The site on this LytTR family DNA-binding domain-containing protein from Intestinibaculum porci posed a mixed chemical problem. A strand offered backbone groups for hydrogen bonding, but around it lay acidic, basic and hydrophobic side chains. A binder had to cover the greasy surfaces without leaving polar groups buried and unpaired.

Target sequence: MKVKTNISPKFQETYAIICSDALNEEVEEAVAMLSHQSQPIVVLDRERQVILKPADIYMVKVEGRDVFIYTKQHRYLSRKRLYSMKEQVPDLLQISKSTLVNKAYLDCFEPGFSGSLLIKLENGLSDYVSRHYLPAFKKYLGL

Starting minibinder, 80 residues: GRRRRIRVRRRGNIIVIEAPDGVYAIRHRGRSRRARRLLIRILRRYGHLFTRRQLRLLQRVFSNARLRPILQAARRILDQ

This is the structural model for those sequences.
């Protein structure tokens, strides 16, 4: 694997980008080593594959036919289904059929309409906890 | 709940407020403007329903100076 570095003050944190024509075992092993995890969280940014840590993930949401992963400042296309993300990232809490949120970044919540809850994350992302998921959401938070 | 009273509970870093219109939660050690504005809205709308003990709890938990004047104003409403 060839390695290039890009060092600049514009980067707020260190991250790696692995460029490959396929998500093969070589790529998966490199991601595991760099992330100190056995299974990588690889997302798409146009033509590039970007590696995320579980702690980078604020929200995962189905939007149309696609699954998107939201970090603090960016949105990425997920290669994984919502269910797979929930299994892989323990802090992700399901709030509706289409949405997971990272409980580490919950800022506040308030009553929504029709018995739902409006939640807000620390980066300004928000969504509703649907009535179906509300009991589990409350129980998980110890409410 | 369903009644015209306020319940306040602490669950780790989260304060849960049960008000007549539903349940609110606020991360009390965060510095979010959204969380602060929410607490202010709750106190303005329902401040008259809080007990003095509940307001003192909120003052202790939210040691942030930005919230102190609002909590003091809510206490004055109770004293009237």
């Amino acid at each position: 694997m060839k390695v290039k570095t890009n060092i600049s003050p514009k980067f707020q944190e260190t991250y790696a980008i692995i460029c490959s024509d396929a998500l093969n075992e070589e790529v998966e092993e490199a991601v595991a080593m760099l992330s100190h995890q056995s299974q990588p969280i690889v997302v798409l940014d146009r033509e590039r594959q970007v590696i995320l840590k579980p702690a980078d993930i604020y929200m995962v949401k189905v939007e149309g036919r696609d699954v998107f992963i939201y970090t603090k400042q960016h949105r990425y296309l997920s290669r994984k289904r919502l269910y797979s993300m929930k299994e892989q990232v323990p802090d992700l809490l399901q709030i509706s059929k289409s949405t997971l949120v990272n409980k580490a970044y919950l800022d506040c919540f308030e009553p929504g309409f029709s018995g739902s809850l409006l939640i807000k994350l620390e980066n300004g992302l928000s969504d509703y906890v649907s009535r179906h998921y509300l009991p589990a959401f409350k129980k998980y938070l110890g409410l | 709940g369903r009644r015209r009273r306020i319940r306040v509970r602490r669950r780790g870093n989260i304060i849960v407020i049960e008000a007549p219109d539903g349940v609110y939660a606020i991360r009390h050690r965060g510095r979010s403007r959204r969380a602060r504005r929410l607490l202010i809205r709750i106190l303005r709308r329902y401040g008259h329903l809080f007990t003095r003990r509940q307001l003192r709890l909120l003052q202790r938990v939210f040691s942030n100076a930005r919230l102190r004047p609002i909590l003091q104003a809510a206490r004055r409403i109770l004293d009237q």

All structures and outcomes here were computed, and none was tested experimentally.

In the starting model, the binder's third strand paired with the target's backbone at D107 and F109, while its first helix lay over target residues C108, E110 and K120. Each variant was built from, and compared with, the best design up to that point, called the parent sequence. Mutations always refer to the binder.

## Variant 1: Y24F, L38F and R41H

The predicted affinity of this variant came out far behind that of the parent sequence. Y24, on the binder's third strand, had rested against target E110 and P111. On the first helix, L38 had covered target C108 and E110, and R41 had formed a salt bridge with E110. All three mutations thus disturbed the surroundings of one glutamate, but the variant could not be placed reliably, leaving the cause unclear.

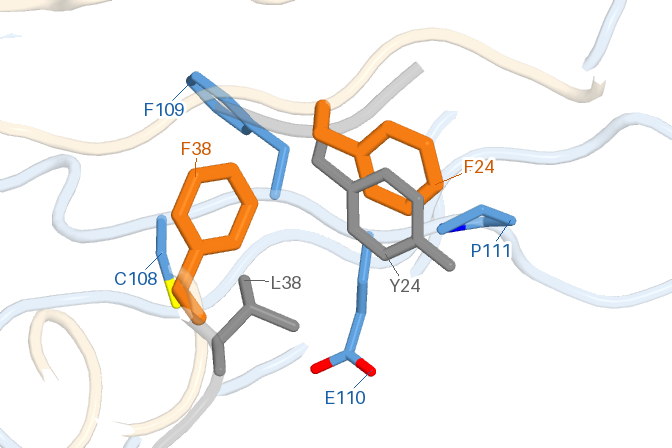
Y24F and L38F near target C108, F109, E110 and P111, with old side chains gray, new ones orange and target residues blue. Here and below, any dashes link polar atoms that lie close in one sampled model; only those that persist from model to model count as bonds in the text.

## Variant 2: I14W and V23I

It seemed that this pair was highly favorable to predicted binding. I14, on the binder's second strand, had made no lasting contact, whereas tryptophan spread across target L106, D107, C108, F109 and L141. On the third strand, V23 had only grazed the target, and isoleucine reached its K138 and L143. The broad indole ring plausibly buried hydrophobic surface that I14 could not reach, although the mutations were not tested separately. Both entered the parent sequence.

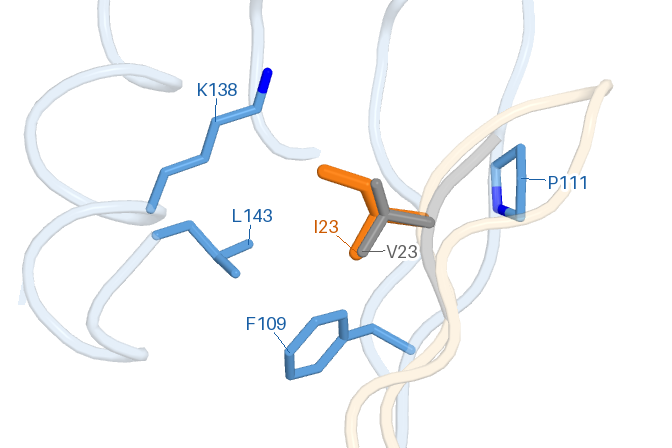
V23I beside target F109, P111, K138 and L143.

## Variant 3: A25S and L38F

Bearing these substitutions, the binder was predicted to bind much less strongly. On the third strand, serine kept alanine's backbone hydrogen bond and side-chain contact with target F109. On the helix, F38 added F109 to leucine's contacts, but binder S32 lost its hydrogen bond to target D107, and binder R34 left target C108 and K120. The rigid ring may have displaced the helix, or the serine hydroxyl may have suited its hydrophobic neighbor poorly.

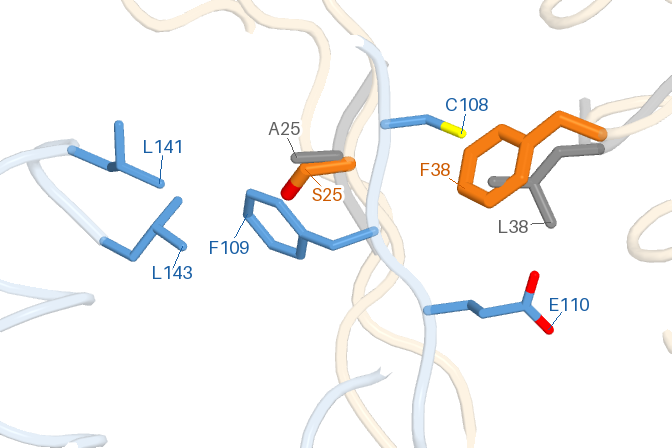
L38F and A25S with target C108, F109, E110, L141 and L143.

## Variant 4: R27I and R41Q

Set against the parent sequence, this variant fell far behind in computed affinity. R27, on the third strand, had hydrogen-bonded to the backbone of target K103 and L106 and paired backbone to backbone with D107. Isoleucine, whose side chain cannot donate hydrogen bonds, only brushed L106 and D107. On the helix, Q41 gave up the salt bridge to target E110. Either loss could have mattered.

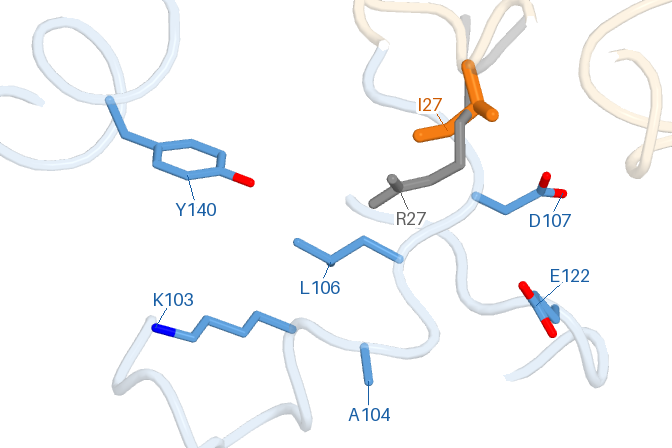
R27I near target K103, A104, L106, D107, E122 and Y140.

## Variant 5: W14H and R27Y

Together, these mutations appeared strongly unfavorable to modelled binding. Histidine, smaller and more polar than tryptophan, scarcely reached the target patch around L106 and F109. Y27 preserved the strand pairing with target D107 and lay against it, but lost the bonds to the K103 and L106 backbone. The binder had apparently surrendered both hydrophobic cover and a polar anchor.

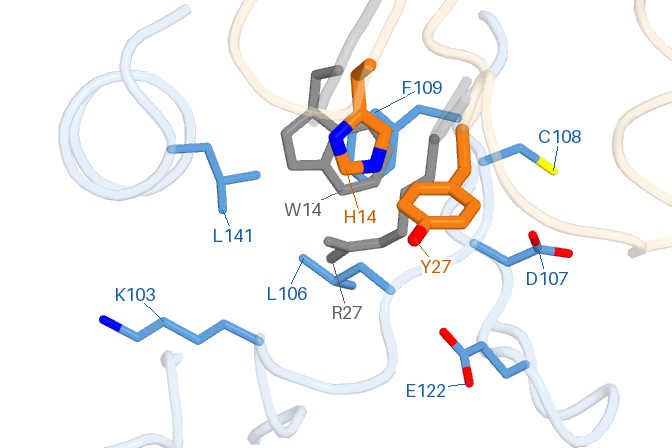
W14H and R27Y among target K103, L106, D107, C108, F109 and L141.

## Variant 6: W14I, I23L and A25R

With these substitutions, the binder was expected to hold the target far more weakly. No dependable bound arrangement emerged, so only the former contacts offered clues. W14I removed the ring covering target L106 through F109, I23L reshaped the contact with target K138 and L143, and A25R put a long, charged side chain where a methyl group had met target F109. Lost cover and crowding were both plausible causes.

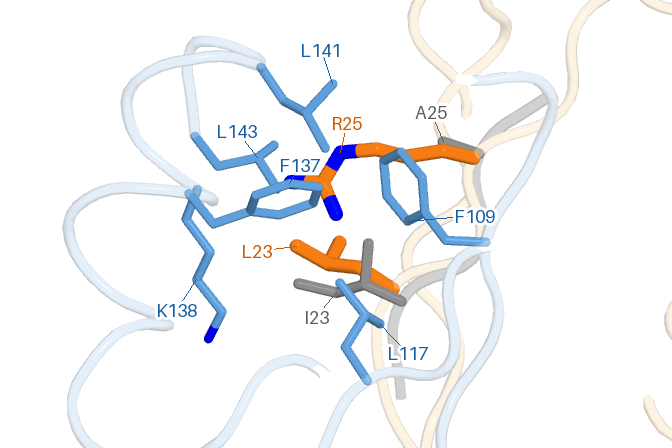
I23L and A25R, superimposed on the parent sequence's pose, near target F109, L117, K138, L141 and L143.

## Variant 7: A25G and R37E

This variant's predicted affinity came out far ahead of the parent sequence. G25 lost alanine's side-chain contact with target F109 but kept the backbone hydrogen bond. Binder I23 shifted from target L143 onto F109 and L117, and binder W14 gained a hydrogen bond to target Y140. Removing the methyl group may have let these neighbors settle more closely. Helix position 37 made no persistent contact with either charge, though R37E could have helped indirectly in so arginine-rich a binder. Both mutations were carried forward.

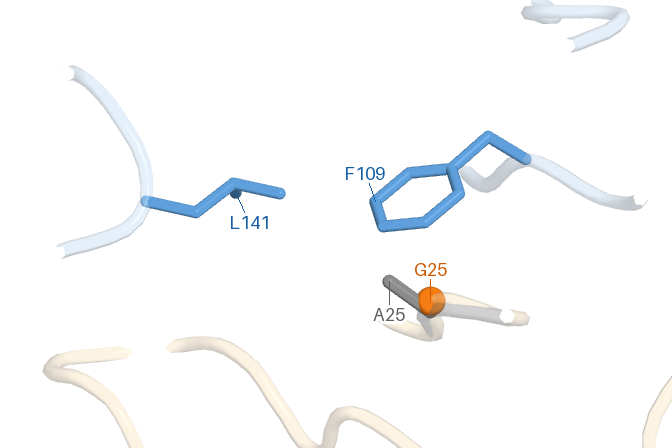
A25G next to target F109 and L141.

## Variant 8: R11Y, G25I and R34E

In the parent sequence, this combination seemed very unfavorable to predicted binding. On the first strand, Y11 traded arginine's hydrogen bond to the target G142 backbone for contact with L143. I25 touched target F109 and L141, but binder I23 lost F109 and binder W14 lost C108 and Y140, suggesting that bulk at 25 obstructed its neighbors. On the helix, E34 exchanged a salt bridge with target D107 for one with K120 and lost a bond to the L121 backbone.

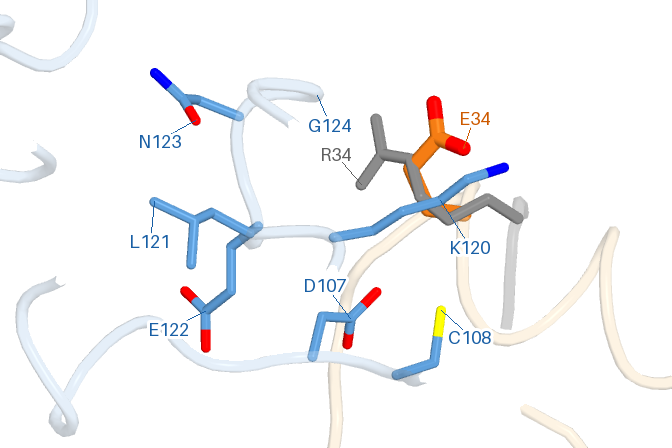
R34E among target D107, C108, K120, L121, E122 and G124.

## Variant 9: V16A and R34Q

Carrying these mutations, the binder bound with about the same computed strength. On the second strand, alanine retained little of valine's contact with target L143. Q34 replaced the salt bridge to target D107 with a hydrogen bond and still met K120 and the L121 backbone, so a positive charge there appeared dispensable. Binder W14 also lost its bond to target Y140 without evident cost. The parent sequence stayed unchanged.

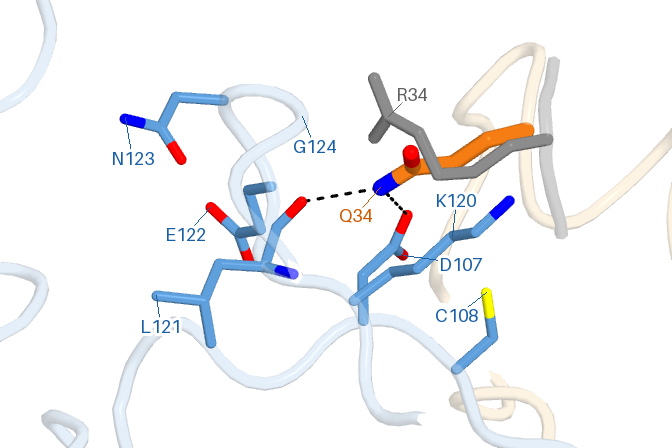
R34Q with target D107, C108, K120, L121 and E122.

## Variant 10: H28R, G30S and R75F

In modelled affinity, this variant came out ahead of the parent sequence. In the loop after the third strand, S30 formed a hydrogen bond to target D107 that glycine had not made. Position 28, in the same loop, and position 75, on the third helix, had no sustained target contact before or after. A hydroxyl meeting a carboxylate offered the simplest explanation, though it was not isolated. All three mutations joined the parent sequence.

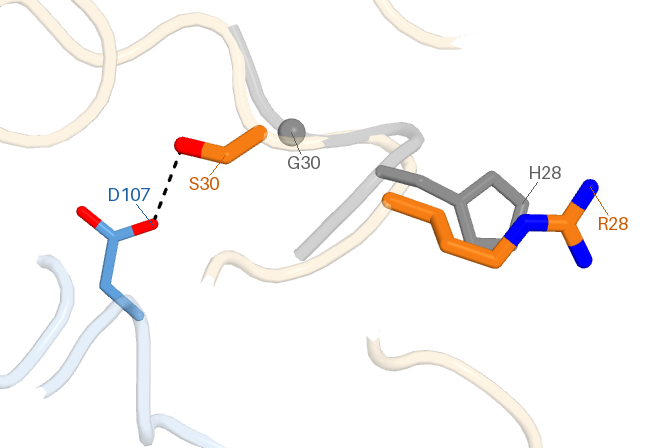
G30S and H28R near target D107.

## Variant 11: R9V and R11Q

These first-strand mutations seemed inconsequential for predicted binding. Valine lost the faint contact that R9 had made with target L143, and Q11 lay against target G142 instead of hydrogen-bonding to its backbone. This edge of the interface probably contributed little. Neither mutation was kept.

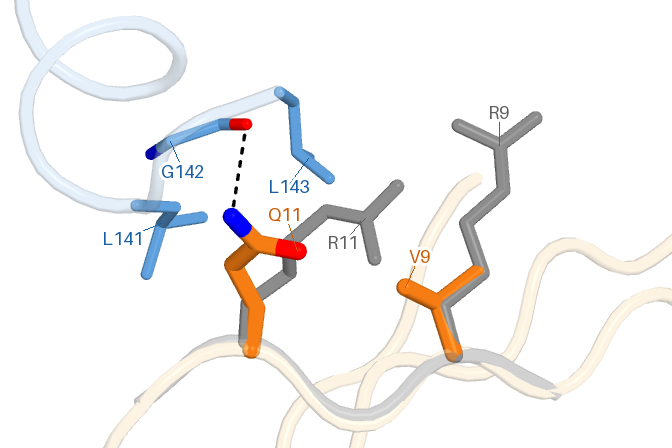
R11Q and R9V beside target L141, G142 and L143.

## Variant 12: I23L and L38M

Bearing this pair, the binder was expected to bind about as strongly as before. L23 covered target F109 and L117 just as isoleucine had, while M38 kept target C108 and E110 and added F109. Both preserved hydrophobic character, and flexible methionine may have fitted where phenylalanine had not. The parent sequence was retained.

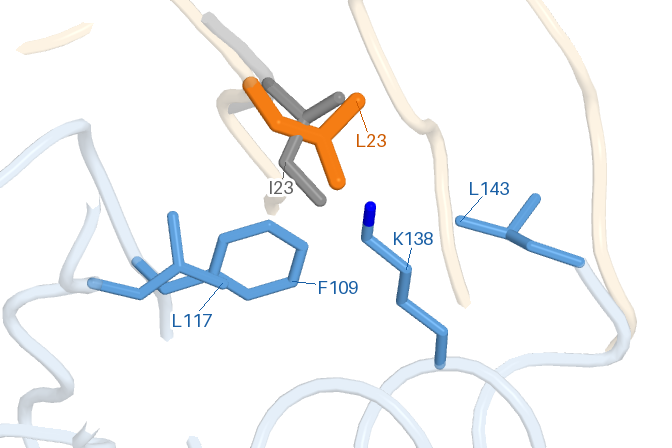
I23L with target F109, L117, K138 and L143.

## Variant 13: Y24Q and A35F

The computed affinity of this variant landed far behind the parent sequence. Q24 still lay against target E110 and P111. On the first helix, A35 had lightly touched target D107 and C108, and phenylalanine made no stable contact. These small changes did not explain so large a drop. Glutamine may have been a poor substitute for a ring against proline, or F35 may have disturbed the binder's own packing.

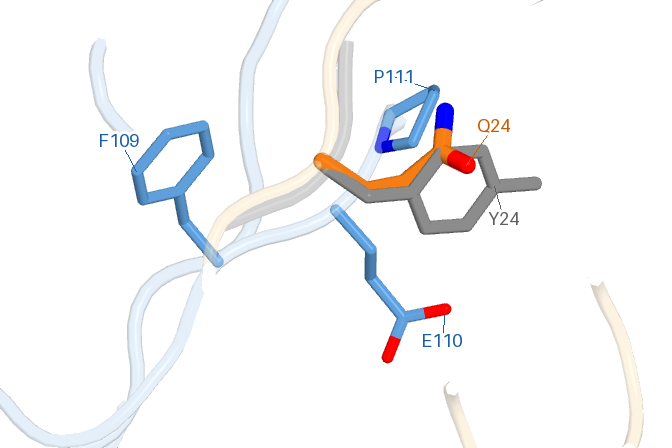
Y24Q against target F109, E110 and P111.

## Variant 14: R11Q and G25D

Placed in the parent sequence, these mutations appeared unfavorable to modelled binding. Q11 kept the bond to the target G142 backbone and touched L143. D25 kept the strand pairing, contacted target F109 and L143, and formed a salt bridge with K138, yet binder W14 lost target C108, Y140 and L141. Since R11Q had been tolerated in variant 11, G25D was the likelier cause, perhaps by forcing a charge into hydrophobic surroundings and displacing the tryptophan.

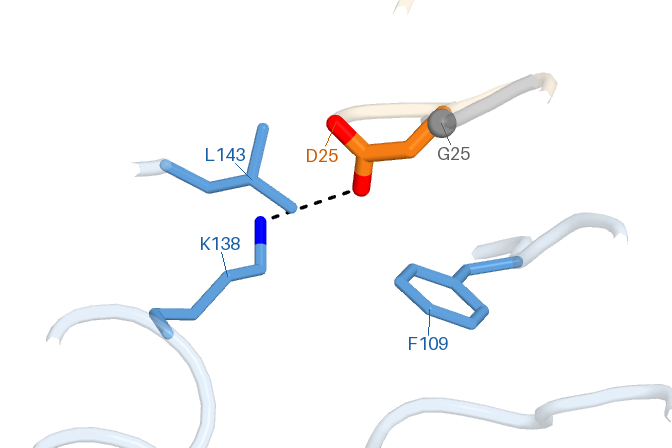
G25D near target F109, K138 and L143.

## Variant 15: I23D and Y24D

With this pair, the binder was predicted to bind far less strongly. I23 had covered target F109 and L117, and Y24 had covered E110 and P111, but the variant found no trustworthy position on the target. Aspartate is costly to bury and favors strands poorly, and at 24 it might also have repelled E110.

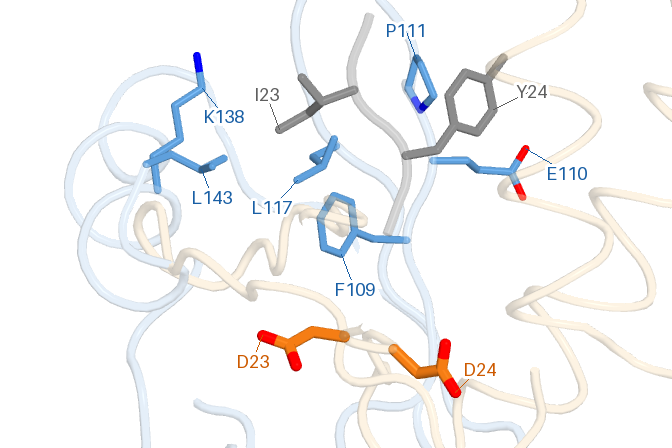
I23D and Y24D, superimposed on the parent sequence's pose, near target F109, E110, P111 and L117.

## Variant 16: R27K, R34K and R41D

Against the parent sequence, this variant's expected affinity came out about even. K27 hydrogen-bonded to the backbone of target A104 and L106 and kept the pairing with D107, apparently doing arginine's job. K34 retained only the contact with target K120, and D41 lost the salt bridge to target E110. Both helix salt bridges therefore looked expendable, which pointed to R27I as the likelier problem in variant 4. None of these mutations was adopted.

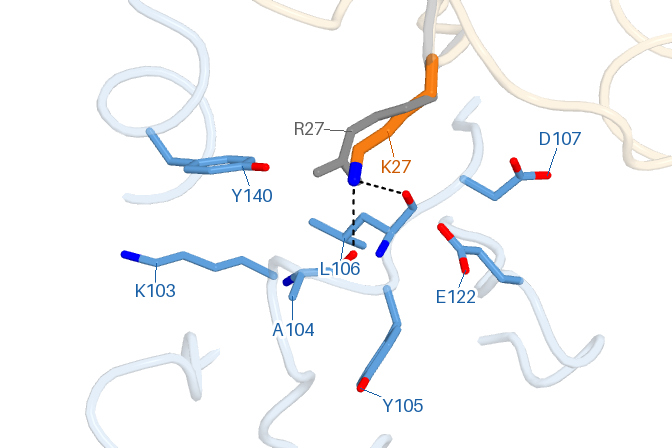
R27K among target K103, A104, Y105, L106 and D107.

## Variant 17: I26Y and R34E

It seemed that this pair worked against predicted binding. On the third strand, Y26 rested on target C108, which isoleucine had only skimmed. E34 still touched target K120 but lost the bonds to the L121 and E122 backbone and brought its negative charge near D107. Repulsion was a reasonable explanation, though the larger residue at 26 could also have contributed.

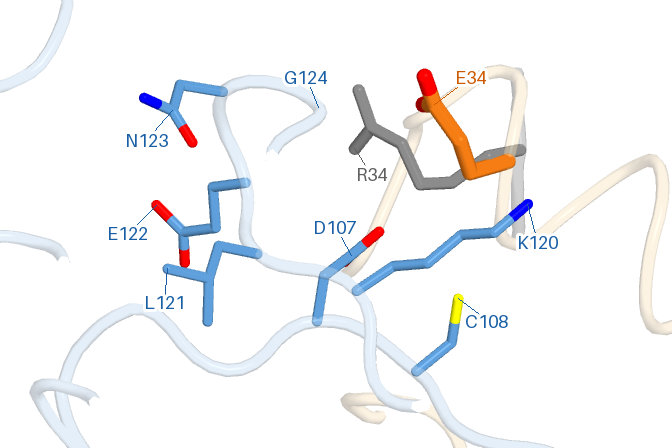
R34E beside target D107, C108, K120, L121 and E122.

## Variant 18: I23V and R34N

Bearing these substitutions, the binder kept roughly the same modelled strength. V23 only grazed target F109 and L117, N34 kept just the contact with target K120, and binder W14 lost its bond to target Y140. The tolerance of valine suggested that I14W had supplied most of the gain in variant 2. The parent sequence again stood.

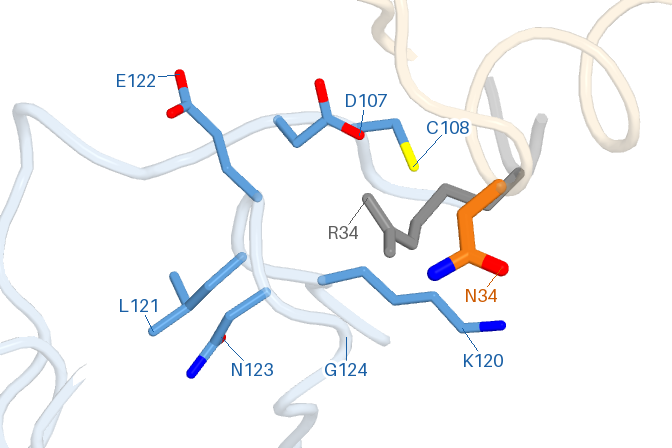
R34N near target D107, C108, K120, L121 and E122.

## What the predictions favored

The best design overall was variant 10, carrying I14W, V23I, A25G, H28R, G30S, R37E and R75F. It had a confidently modelled interface and was predicted to bind far better than the starting design.

Final sequence: GRRRRIRVRRRGNWIVIEAPDGIYGIRRRSRSRRARELLIRILRRYGHLFTRRQLRLLQRVFSNARLRPILQAAFRILDQ

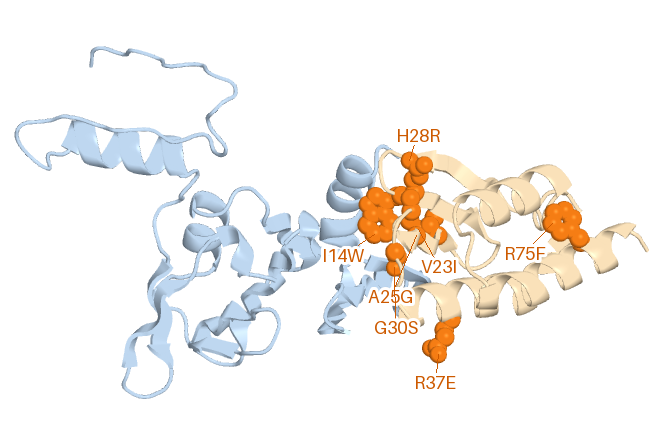
The final complex, with the target pale blue, the binder pale orange and side chains that differ from the start as orange spheres.

The predictions favored a binder strand paired with the target's backbone at D107 and F109, supported by tryptophan at binder position 14 over the hydrophobic patch of target L106, F109 and L141. Glycine was preferred at 25, apparently leaving room for its neighbors. Position 27 suited a long, basic hydrogen-bond donor, arginine or lysine, reaching the target backbone. Position 23 accepted isoleucine, leucine or valine, and 38 accepted leucine or methionine. Tyrosine was the safest choice at 24, and serine at 30 offered target D107 a useful partner. The arginines at binder positions 11, 34 and 41 appeared replaceable.

The predictions argued against smaller residues at 14, bulk or charge at 25, isoleucine or tyrosine at 27, aspartate at 23 and 24, glutamate at 34, and phenylalanine at 35 or 38. Because every variant combined mutations, each of these preferences remained an inference.